# Design review: a nanobody against a NifU family protein

The target was a NifU family protein from the Terrabacteria group.

Target sequence, possibly a single domain: MDTVNSTNETEKKFATSDDPETEKKIIEVINKLRPYLQRDGGDLEYVKFEDGVVYVHVLGACSGCMFISDDIKEGVELILVEEVPGVNEVIAI

Starting nanobody, numbered sequentially along the chain: QLQLVESGGGLVQAGGSMRLSCAASRNISRDTVGWHRQAPGKQRELVAKIVAFYPDYADSVKGRFTISRDNTKNTVYLQMNSLKVEDTAVYYCAADGIRAPRFYWGQGTQVTVSS

The predicted pose of the binder on its target:
Amino acid sequence: MDTVNSTNETEKKFATSDDPETEKKIIEVINKLRPYLQRDGGDLEYVKFEDGVVYVHVLGACSGCMFISDDIKEGVELILVEEVPGVNEVIAI
Amino acid sequence: QLQLVESGGGLVQAGGSMRLSCAASRNISRDTVGWHRQAPGKQRELVAKIVAFYPDYADSVKGRFTISRDNTKNTVYLQMNSLKVEDTAVYYCAADGIRAPRFYWGQGTQVTVSS
């Protein structure tokens, strides 16, 4: 009987998705964006970077902020993708 | 296809101000738009760019130049203050779509700063 632990060791993330240098650039860019967001009553908090995806908390006004801030989230995604090689997407959690 | 048309250049005395405009033939709200310049005998250099709401500047113009965009007019501006003779160049607007592999250039506008 083949004892196959279906854990595939090659599936461990040896990919550069959690590269410390890339994460540092992401945080630097987010910090530069915050004054622009704070001017409009919003803010961002960096959470993590994984598999080309930056996760953030969107801070600011009421529960409707995500709908009102869709243009801001899209803008932040455009900025991070442009400024930081390796970023493919931004997700608000 | 994207066409870019620069305007607003001309002759100005050192210490003066000038605003350049870059009008696009389509919506450019999702494009990276930049201003480049080329002085006689020199290579073209990036002066300022804007991605969404975020501007970035060459060190030589920080604090003096401001890039902005008006998406309702498909236009990007370069406000140039405290102009110096070394700012004399042909200024080009350029756009690069995030998902488009093409880089589009305007035909340029001359800025001449006299002492």
């Amino acid at each position: 009987m083949d004892t196959v632990n279906s854990t595939n060791e090659t599936e461990k993330k040896f990919a550069t998705s959690d590269d410390p240098e890339t994460e540092k650039k992401i945080i630097e860019v987010i910090n530069k964006l915050r004054p622009y967001l704070q001017r409009d009553g919003g803010d961002l908090e960096y959470v993590k970077f994984e598999d080309g995806v930056v996760y953030v908390h969107v801070l600011g006004a009421c529960s409707g902020c995500m709908f009102i801030s869709d243009d801001i989230k899209e803008g932040v995604e455009l900025i991070l993708v442009e400024e930081v090689p390796g970023v493919n997407e931004v997700i608000a959690i | 296809q994207l066409q870019l048309v620069e305007s607003g250049g001309g002759l100005v005395q050192a210490g003066g101000s000038m605003r350049l405009s870059c009008a696009a033939s389509r919506n450019i709200s999702r494009d990276t738009v930049g201003w480049h310049r080329q002085a006689p005998g020199k290579q073209r250099e990036l002066v300022a760019k804007i991605v969404a709401f975020y501007p970035d500047y060459a060190d030589s113009v920080k604090g003096r130049f401001t890039i902005s965009r008006d998406n309702t007019k498909n236009t990007v501006y370069l406000q140039m203050n405290s102009l110096k003779v070394e700012d004399t160049a042909v200024y080009y607007c350029a756009a690069d779509g995030i998902r488009a592999p093409r880089f589009y250039w305007g035909q340029g506008t001359q800025v001449t700063v006299s002492s």

Every structure and binding outcome described here was predicted computationally, and none was measured.

## 1. R30K

The modeled complex suggested that R30K greatly loosened binding relative to the starting design, the first parent sequence. Binder Arg30, in CDR1, had formed a salt bridge with target Glu74, whereas the lysine candidate could not be placed reliably. Since lysine kept the charge, arginine's reach or broad guanidinium group probably mattered.

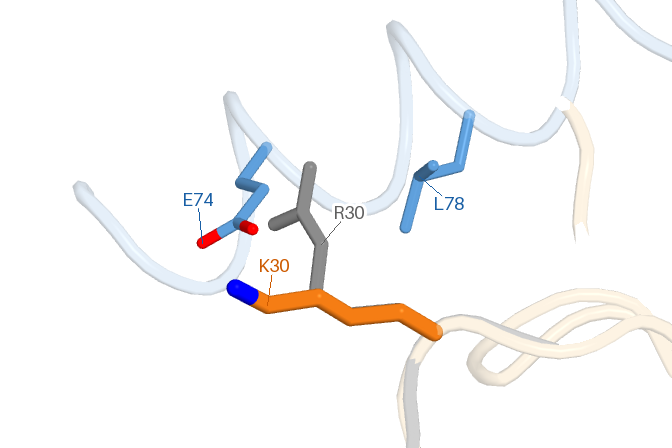
R30K laid onto the parent pose, with the old side chain gray, the new one orange, and target Glu74 and Leu78 blue. Dashes in these pictures mark polar contacts in a single prediction; only those that persist from model to model count as bonds in the text.

## 2. T32V + P55L

T32V + P55L appeared to leave predicted affinity higher. In the binder's CDR1, Thr32 had only grazed target Glu82, while Val32 packed against it. In CDR2, Pro55 had rested on target Tyr36, which Leu55 only brushed. The pose shifted, and binder Arg30 added packing to its salt bridge with target Glu74.

Replacing a hydroxyl with a methyl may have suited the aliphatic stem of Glu82, but neither change was tested alone. Both entered the parent sequence.

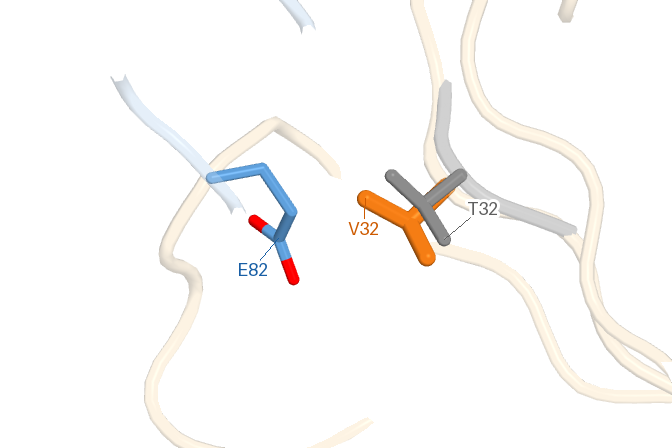
T32V beside target Glu82, with the old binder laid onto the new pose.

## 3. K49N

Carrying K49N, the binder was predicted to interact far more weakly than the parent sequence. Its CDR2 residue Lys49 had made a salt bridge with target Glu83, and no dependable pose remained after the change. Asparagine, short and neutral, presumably could not replace that pairing.

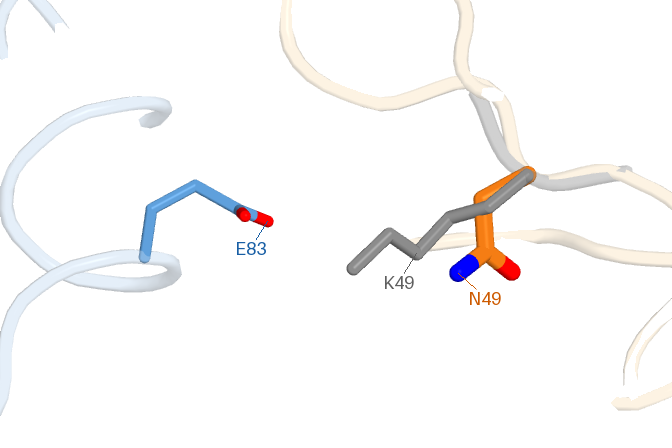
K49N near target Glu83, overlaid on the parent pose.

## 4. V32T + F53Y + Y54V

In the prediction, V32T + F53Y + Y54V rendered the binder much less sticky toward the target. Binder Val32 had contacted target Glu82. In CDR2, Phe53 had lain against target Tyr36, Gly75, Val76 and Ile79, and binder Tyr54 against target Lys32, Leu33, Tyr36 and Ile79.

The candidate's placement was uncertain. Adding a hydroxyl to this largely nonpolar helical patch may have been costly, as may shrinking the neighboring side chain.

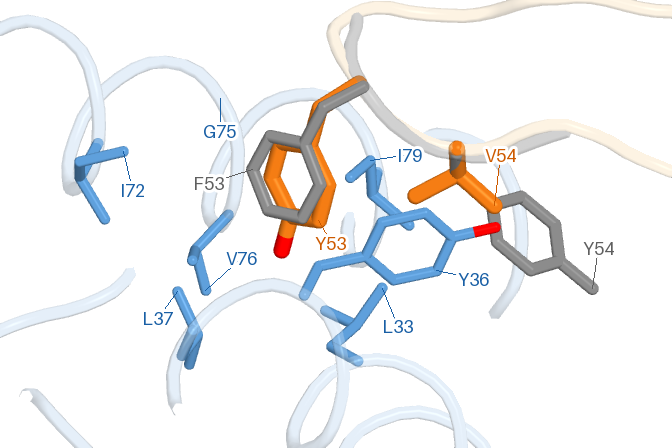
F53Y + Y54V on the parent pose, among target residues including Leu33, Tyr36 and Ile79.

## 5. F53V + Y54M + R99I

Under F53V + Y54M + R99I, computed binding was far worse. The binder lost the CDR2 rings that had covered target Tyr36 and Ile79, along with its CDR3 Arg99, which had leaned on target Val81. No convincing pose emerged. All the replacements were hydrophobic, which suggested that nonpolar character alone was insufficient.

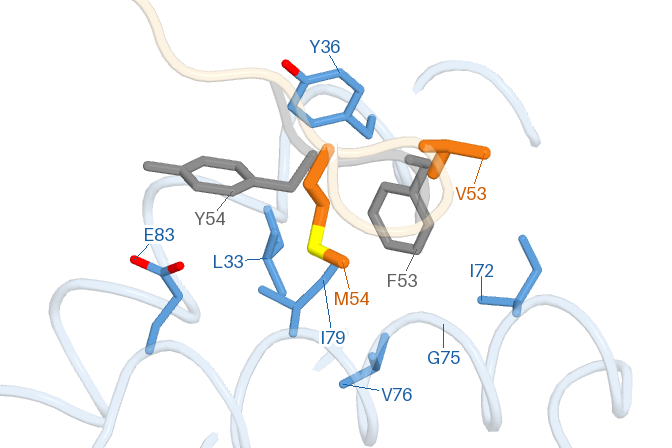
F53V + Y54M superimposed on the parent pose, near target Tyr36, Val76 and Ile79.

## 6. V32K + A52F + Y54F

V32K + A52F + Y54F was predicted to strongly disfavor complex formation. Binder Val32 had packed against target Glu82, and binder Ala52 against target Gly75 and Ile79. The new contacts were unreliable, but a phenyl ring may not have fitted where alanine approached the helix so closely. The new lysine or the loss of the binder's Tyr54 hydroxyl could also have contributed.

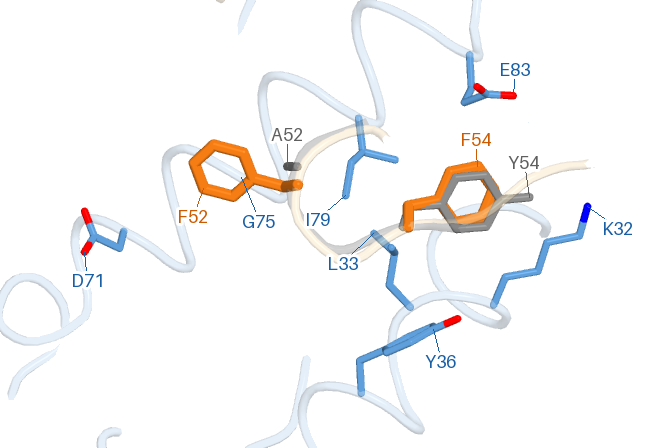
A52F + Y54F with nearby target residues, including Tyr36, Gly75 and Ile79.

## 7. R30P + R99K + Y104F

Modeling suggested that R30P + R99K + Y104F loosened binding sharply. Binder Arg30 had paired with target Glu74 and binder Arg99 had touched target Val81, while Tyr104 in CDR3 had no steady partner. The candidate found no clear pose. Proline could not keep the salt bridge and may also have distorted CDR1.

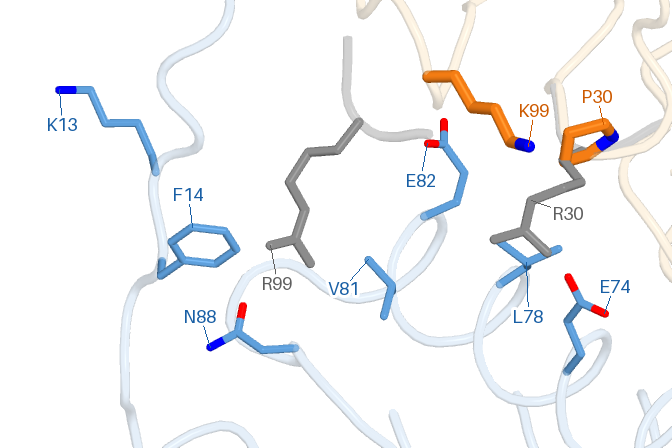
R30P + R99K on the parent pose, with target Glu74, Val81 and Glu82.

## 8. R99D

R99D seemed to leave computed affinity far lower. Binder Arg99 had rested against target Val81, and the aspartate candidate could not be positioned with confidence. The shorter side chain plausibly gave up that packing while bringing negative charge toward an acidic helix. The parent sequence kept arginine.

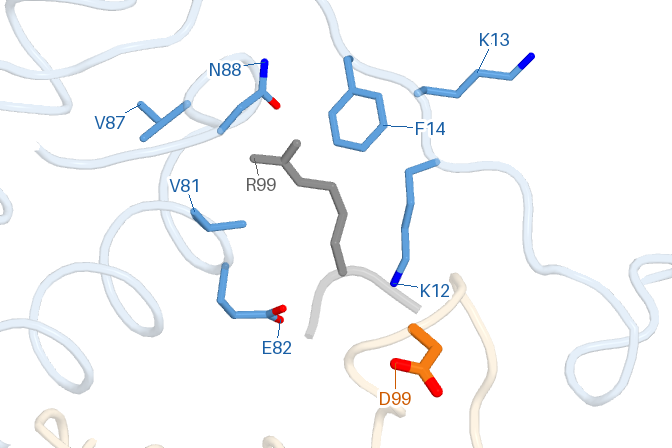
R99D overlaid on the parent pose, near target Val81, Glu82 and Asn88.

## 9. Y54F + D96L + R99Y

With Y54F + D96L + R99Y, the modeled interaction was much weaker than that of the parent sequence. Binder Tyr54 had packed around target Tyr36 and binder Arg99 against target Val81, whereas Asp96 in CDR3 had no lasting contact. Without a trustworthy pose the cause stayed open, although losing Arg99 was a reasonable suspect after R99D.

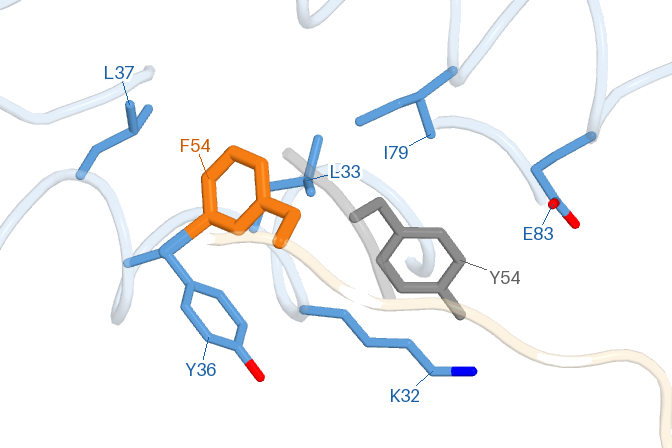
Y54F beside target Lys32, Leu33, Tyr36 and Ile79.

## 10. R30A + K49S + Y104Q

Under R30A + K49S + Y104Q, predicted binding was much worse. Small neutral residues replaced the binder's salt-bridge partners for target Glu74 and Glu83, and the pose became indeterminate. Binder Tyr104 had made no stable contact, so the lost charge pairs were the likelier explanation.

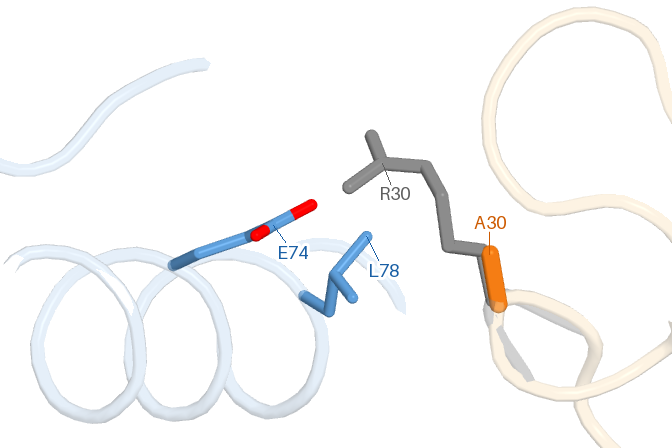
R30A laid onto the parent pose beside target Glu74 and Leu78.

## 11. R30V + I98Y

R30V + I98Y was expected to disfavor complex formation heavily. Valine could not reproduce the binder's salt bridge to target Glu74, and tyrosine may have crowded target Leu78 and Val81, where Ile98 of CDR3 had nestled. No reliable pose was available to distinguish these possibilities.

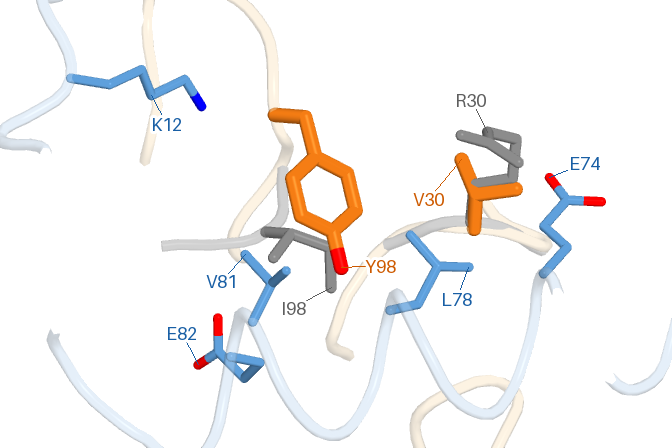
R30V + I98Y on the parent pose, facing target Glu74, Leu78 and Val81.

## 12. Y54V + R99Y

The model indicated that Y54V + R99Y greatly loosened binding. The binder's placement was unresolved. Its valine may have been too short to reach target Tyr36 and Ile79 as Tyr54 had, and a rigid ring may have fitted poorly where its flexible Arg99 had met target Val81.

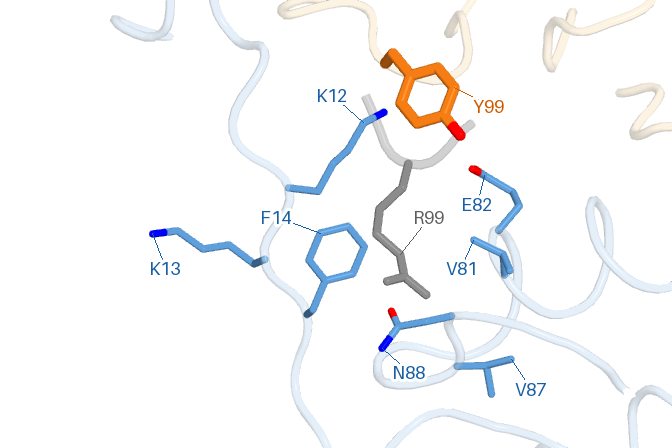
R99Y superimposed on the parent pose, near target Phe14, Val81 and Asn88.

## 13. Y54L + L55P + P101E

Y54L + L55P + P101E appeared to raise predicted affinity. Binder Leu54 kept the tyrosine's packing against target Tyr36 and Ile79, but not against Lys32 and Leu33. The binder's restored Pro55 sat on target Tyr36, which Leu55 had only skimmed. Position 101 in CDR3 had no steady contact before or after. The pose shifted, and binder Arg30 lost its packing against target Glu74.

An aromatic ring at position 54 was evidently dispensable, though the contacts did not clearly explain the gain. This candidate became the parent sequence.

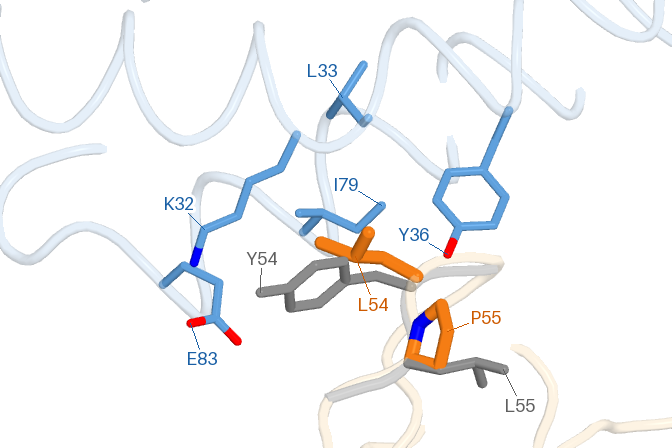
Y54L + L55P beside target Leu33, Tyr36 and Ile79.

## 14. F53L + L54R + I98L

Carrying F53L + L54R + I98L, the binder formed a far weaker predicted interaction than the new parent sequence. Its Phe53 had spanned target Leu33, Tyr36, Leu37, Gly75, Val76 and Ile79, with its Leu54 alongside, and its Ile98 had met target Leu78, Val81 and Glu82. No credible pose remained. Removing the ring and placing a charge by that nonpolar patch were both plausible causes.

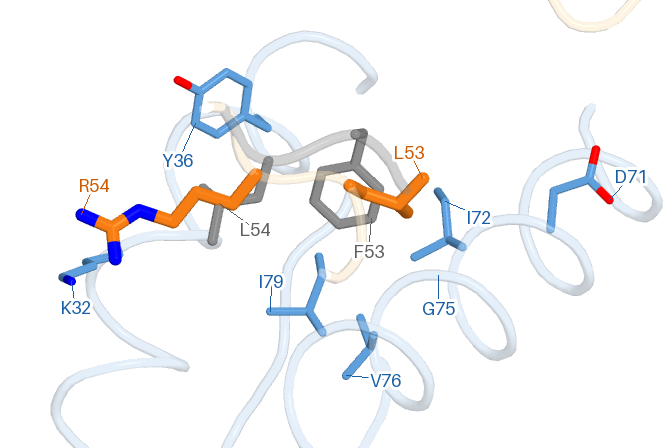
F53L + L54R on the parent pose, near target Tyr36, Val76 and Ile79.

## 15. D96R

In the model, D96R rendered the binder stickier toward the target. Asp96 in CDR3 had lacked a steady contact, whereas Arg96 formed a salt bridge with target Glu82. The longer, positive side chain probably helped by reaching that carboxylate, and perhaps by removing a negative charge near the acidic helix. D96R joined the parent sequence.

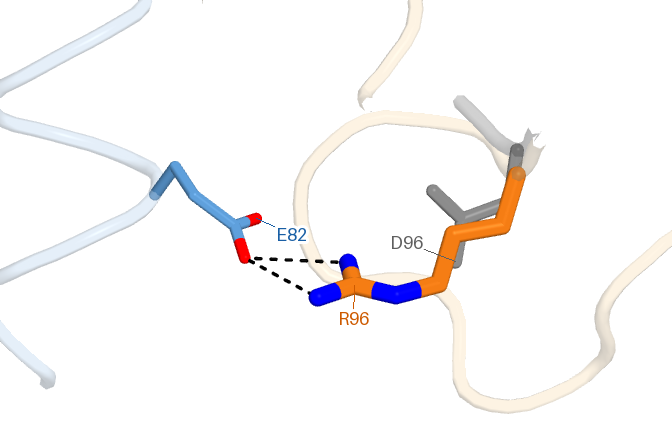
D96R next to target Glu82.

## 16. K49H + L54I + R99M

Under K49H + L54I + R99M, modeled binding was far worse. The binder adopted a different pose. Its Lys49 salt bridge to target Glu83 gave way to histidine packing against target Tyr36, and its residue 54 moved from target Leu33, Tyr36 and Ile79 to Leu37 and Ile72.

Binder Arg99 had packed against target Val81 and hydrogen-bonded to target Asn88, to the backbone of Val87 and, through its own backbone, to Glu82. Met99 instead lay against target Val29, Lys32 and Glu83. Losing these polar anchors may have let the binder slip out of register.

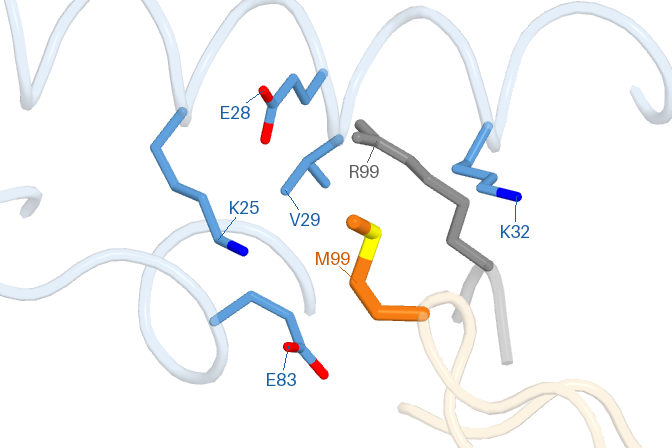
R99M near target Val29, Lys32 and Glu83, with the old binder laid onto the new pose.

## 17. I98V

I98V likely left complex formation about the same, according to the prediction. Binder Val98 touched target Leu78, Val81 and Glu82, just as Ile98 had, so isoleucine's extra carbon seemed to add little. The parent sequence retained Ile98.

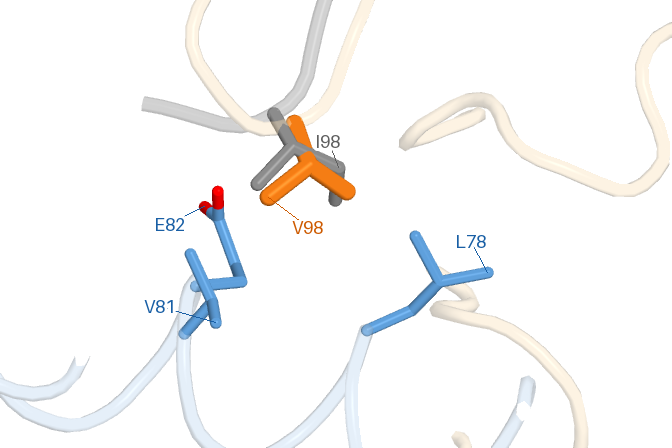
I98V against target Leu78, Val81 and Glu82.

## 18. F53G + R96Y

Modeling suggested that F53G + R96Y made binding much looser. Glycine removed the binder ring that had contacted target Leu33, Tyr36, Ile72, Gly75, Val76 and Ile79, while tyrosine could not preserve the salt bridge to target Glu82. The candidate had no well-defined pose, and either loss could have contributed.

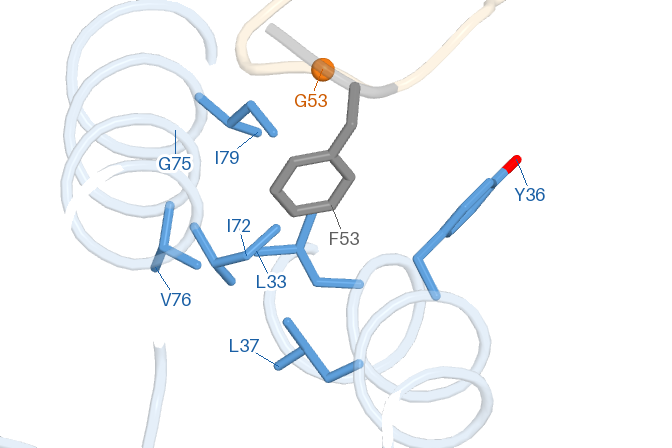
F53G overlaid on the parent pose, with target Leu33, Tyr36, Ile72 and Ile79.

## 19. F53V

F53V seemed to leave predicted affinity lower. Where binder Phe53 had packed broadly across the target's helices, Val53 only grazed target Leu33, Tyr36 and Ile79. This isolated change suggested that the site needed bulk and reach as well as hydrophobicity. Phe53 was kept.

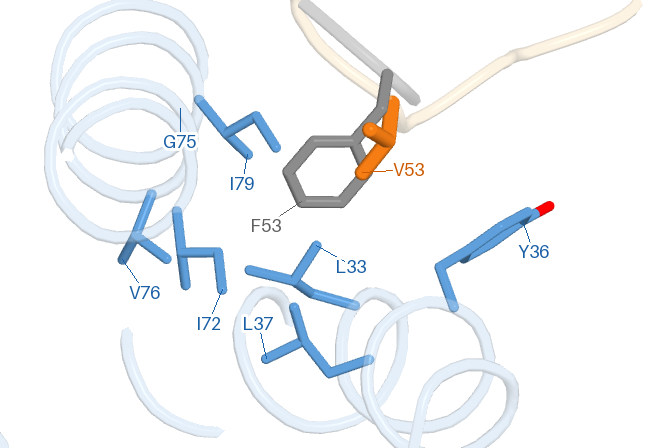
F53V facing target Leu33, Tyr36 and Ile79.

## The final design and what the target wants

The best design was candidate 15, which differed from the start by T32V + Y54L + D96R + P101E. It was predicted to bind far better than the starting nanobody, with a confidently modeled interface.

Final sequence: QLQLVESGGGLVQAGGSMRLSCAASRNISRDVVGWHRQAPGKQRELVAKIVAFLPDYADSVKGRFTISRDNTKNTVYLQMNSLKVEDTAVYYCAARGIRAERFYWGQGTQVTVSS

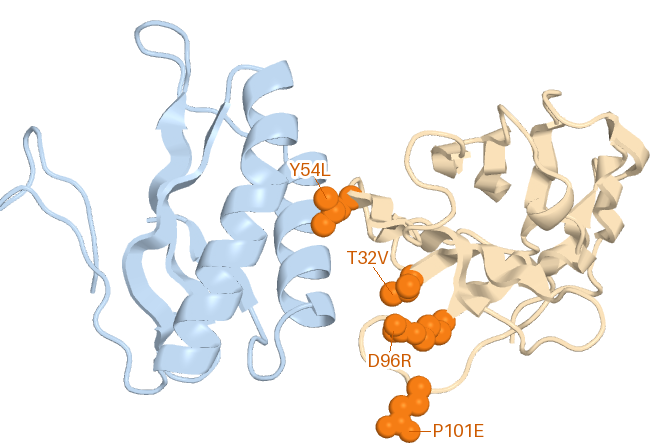
The whole final complex, with the target pale blue, the binder pale orange and the side chains that differ from the start as orange spheres.

The predictions favored a hydrophobic CDR2 against the target's helical patch around Leu33, Tyr36, Gly75 and Ile79. Binder Phe53 supplied the large ring, flanked by small Ala52 and aliphatic Leu54, with Val51 and Pro55 completing the surface. Elsewhere, binder Val32 lay against target Glu82, and either isoleucine or valine at binder position 98 suited target Leu78 and Val81.

They also favored long, positive side chains along the acidic helix: binder Arg30, Lys49 and Arg96 paired with target Glu74, Glu83 and Glu82, respectively, while binder Arg99 hydrogen-bonded to the target loop at Val87 and Asn88.

Single changes argued against shrinking the binder's Phe53 to valine, neutralizing Lys49, making position 99 acidic, or replacing Arg30 even with lysine. Bulk at binder position 52, charge at 54 and a ring at 98 also appeared only in candidates predicted to bind far worse, but each came with other changes, so the case for avoiding them was less certain.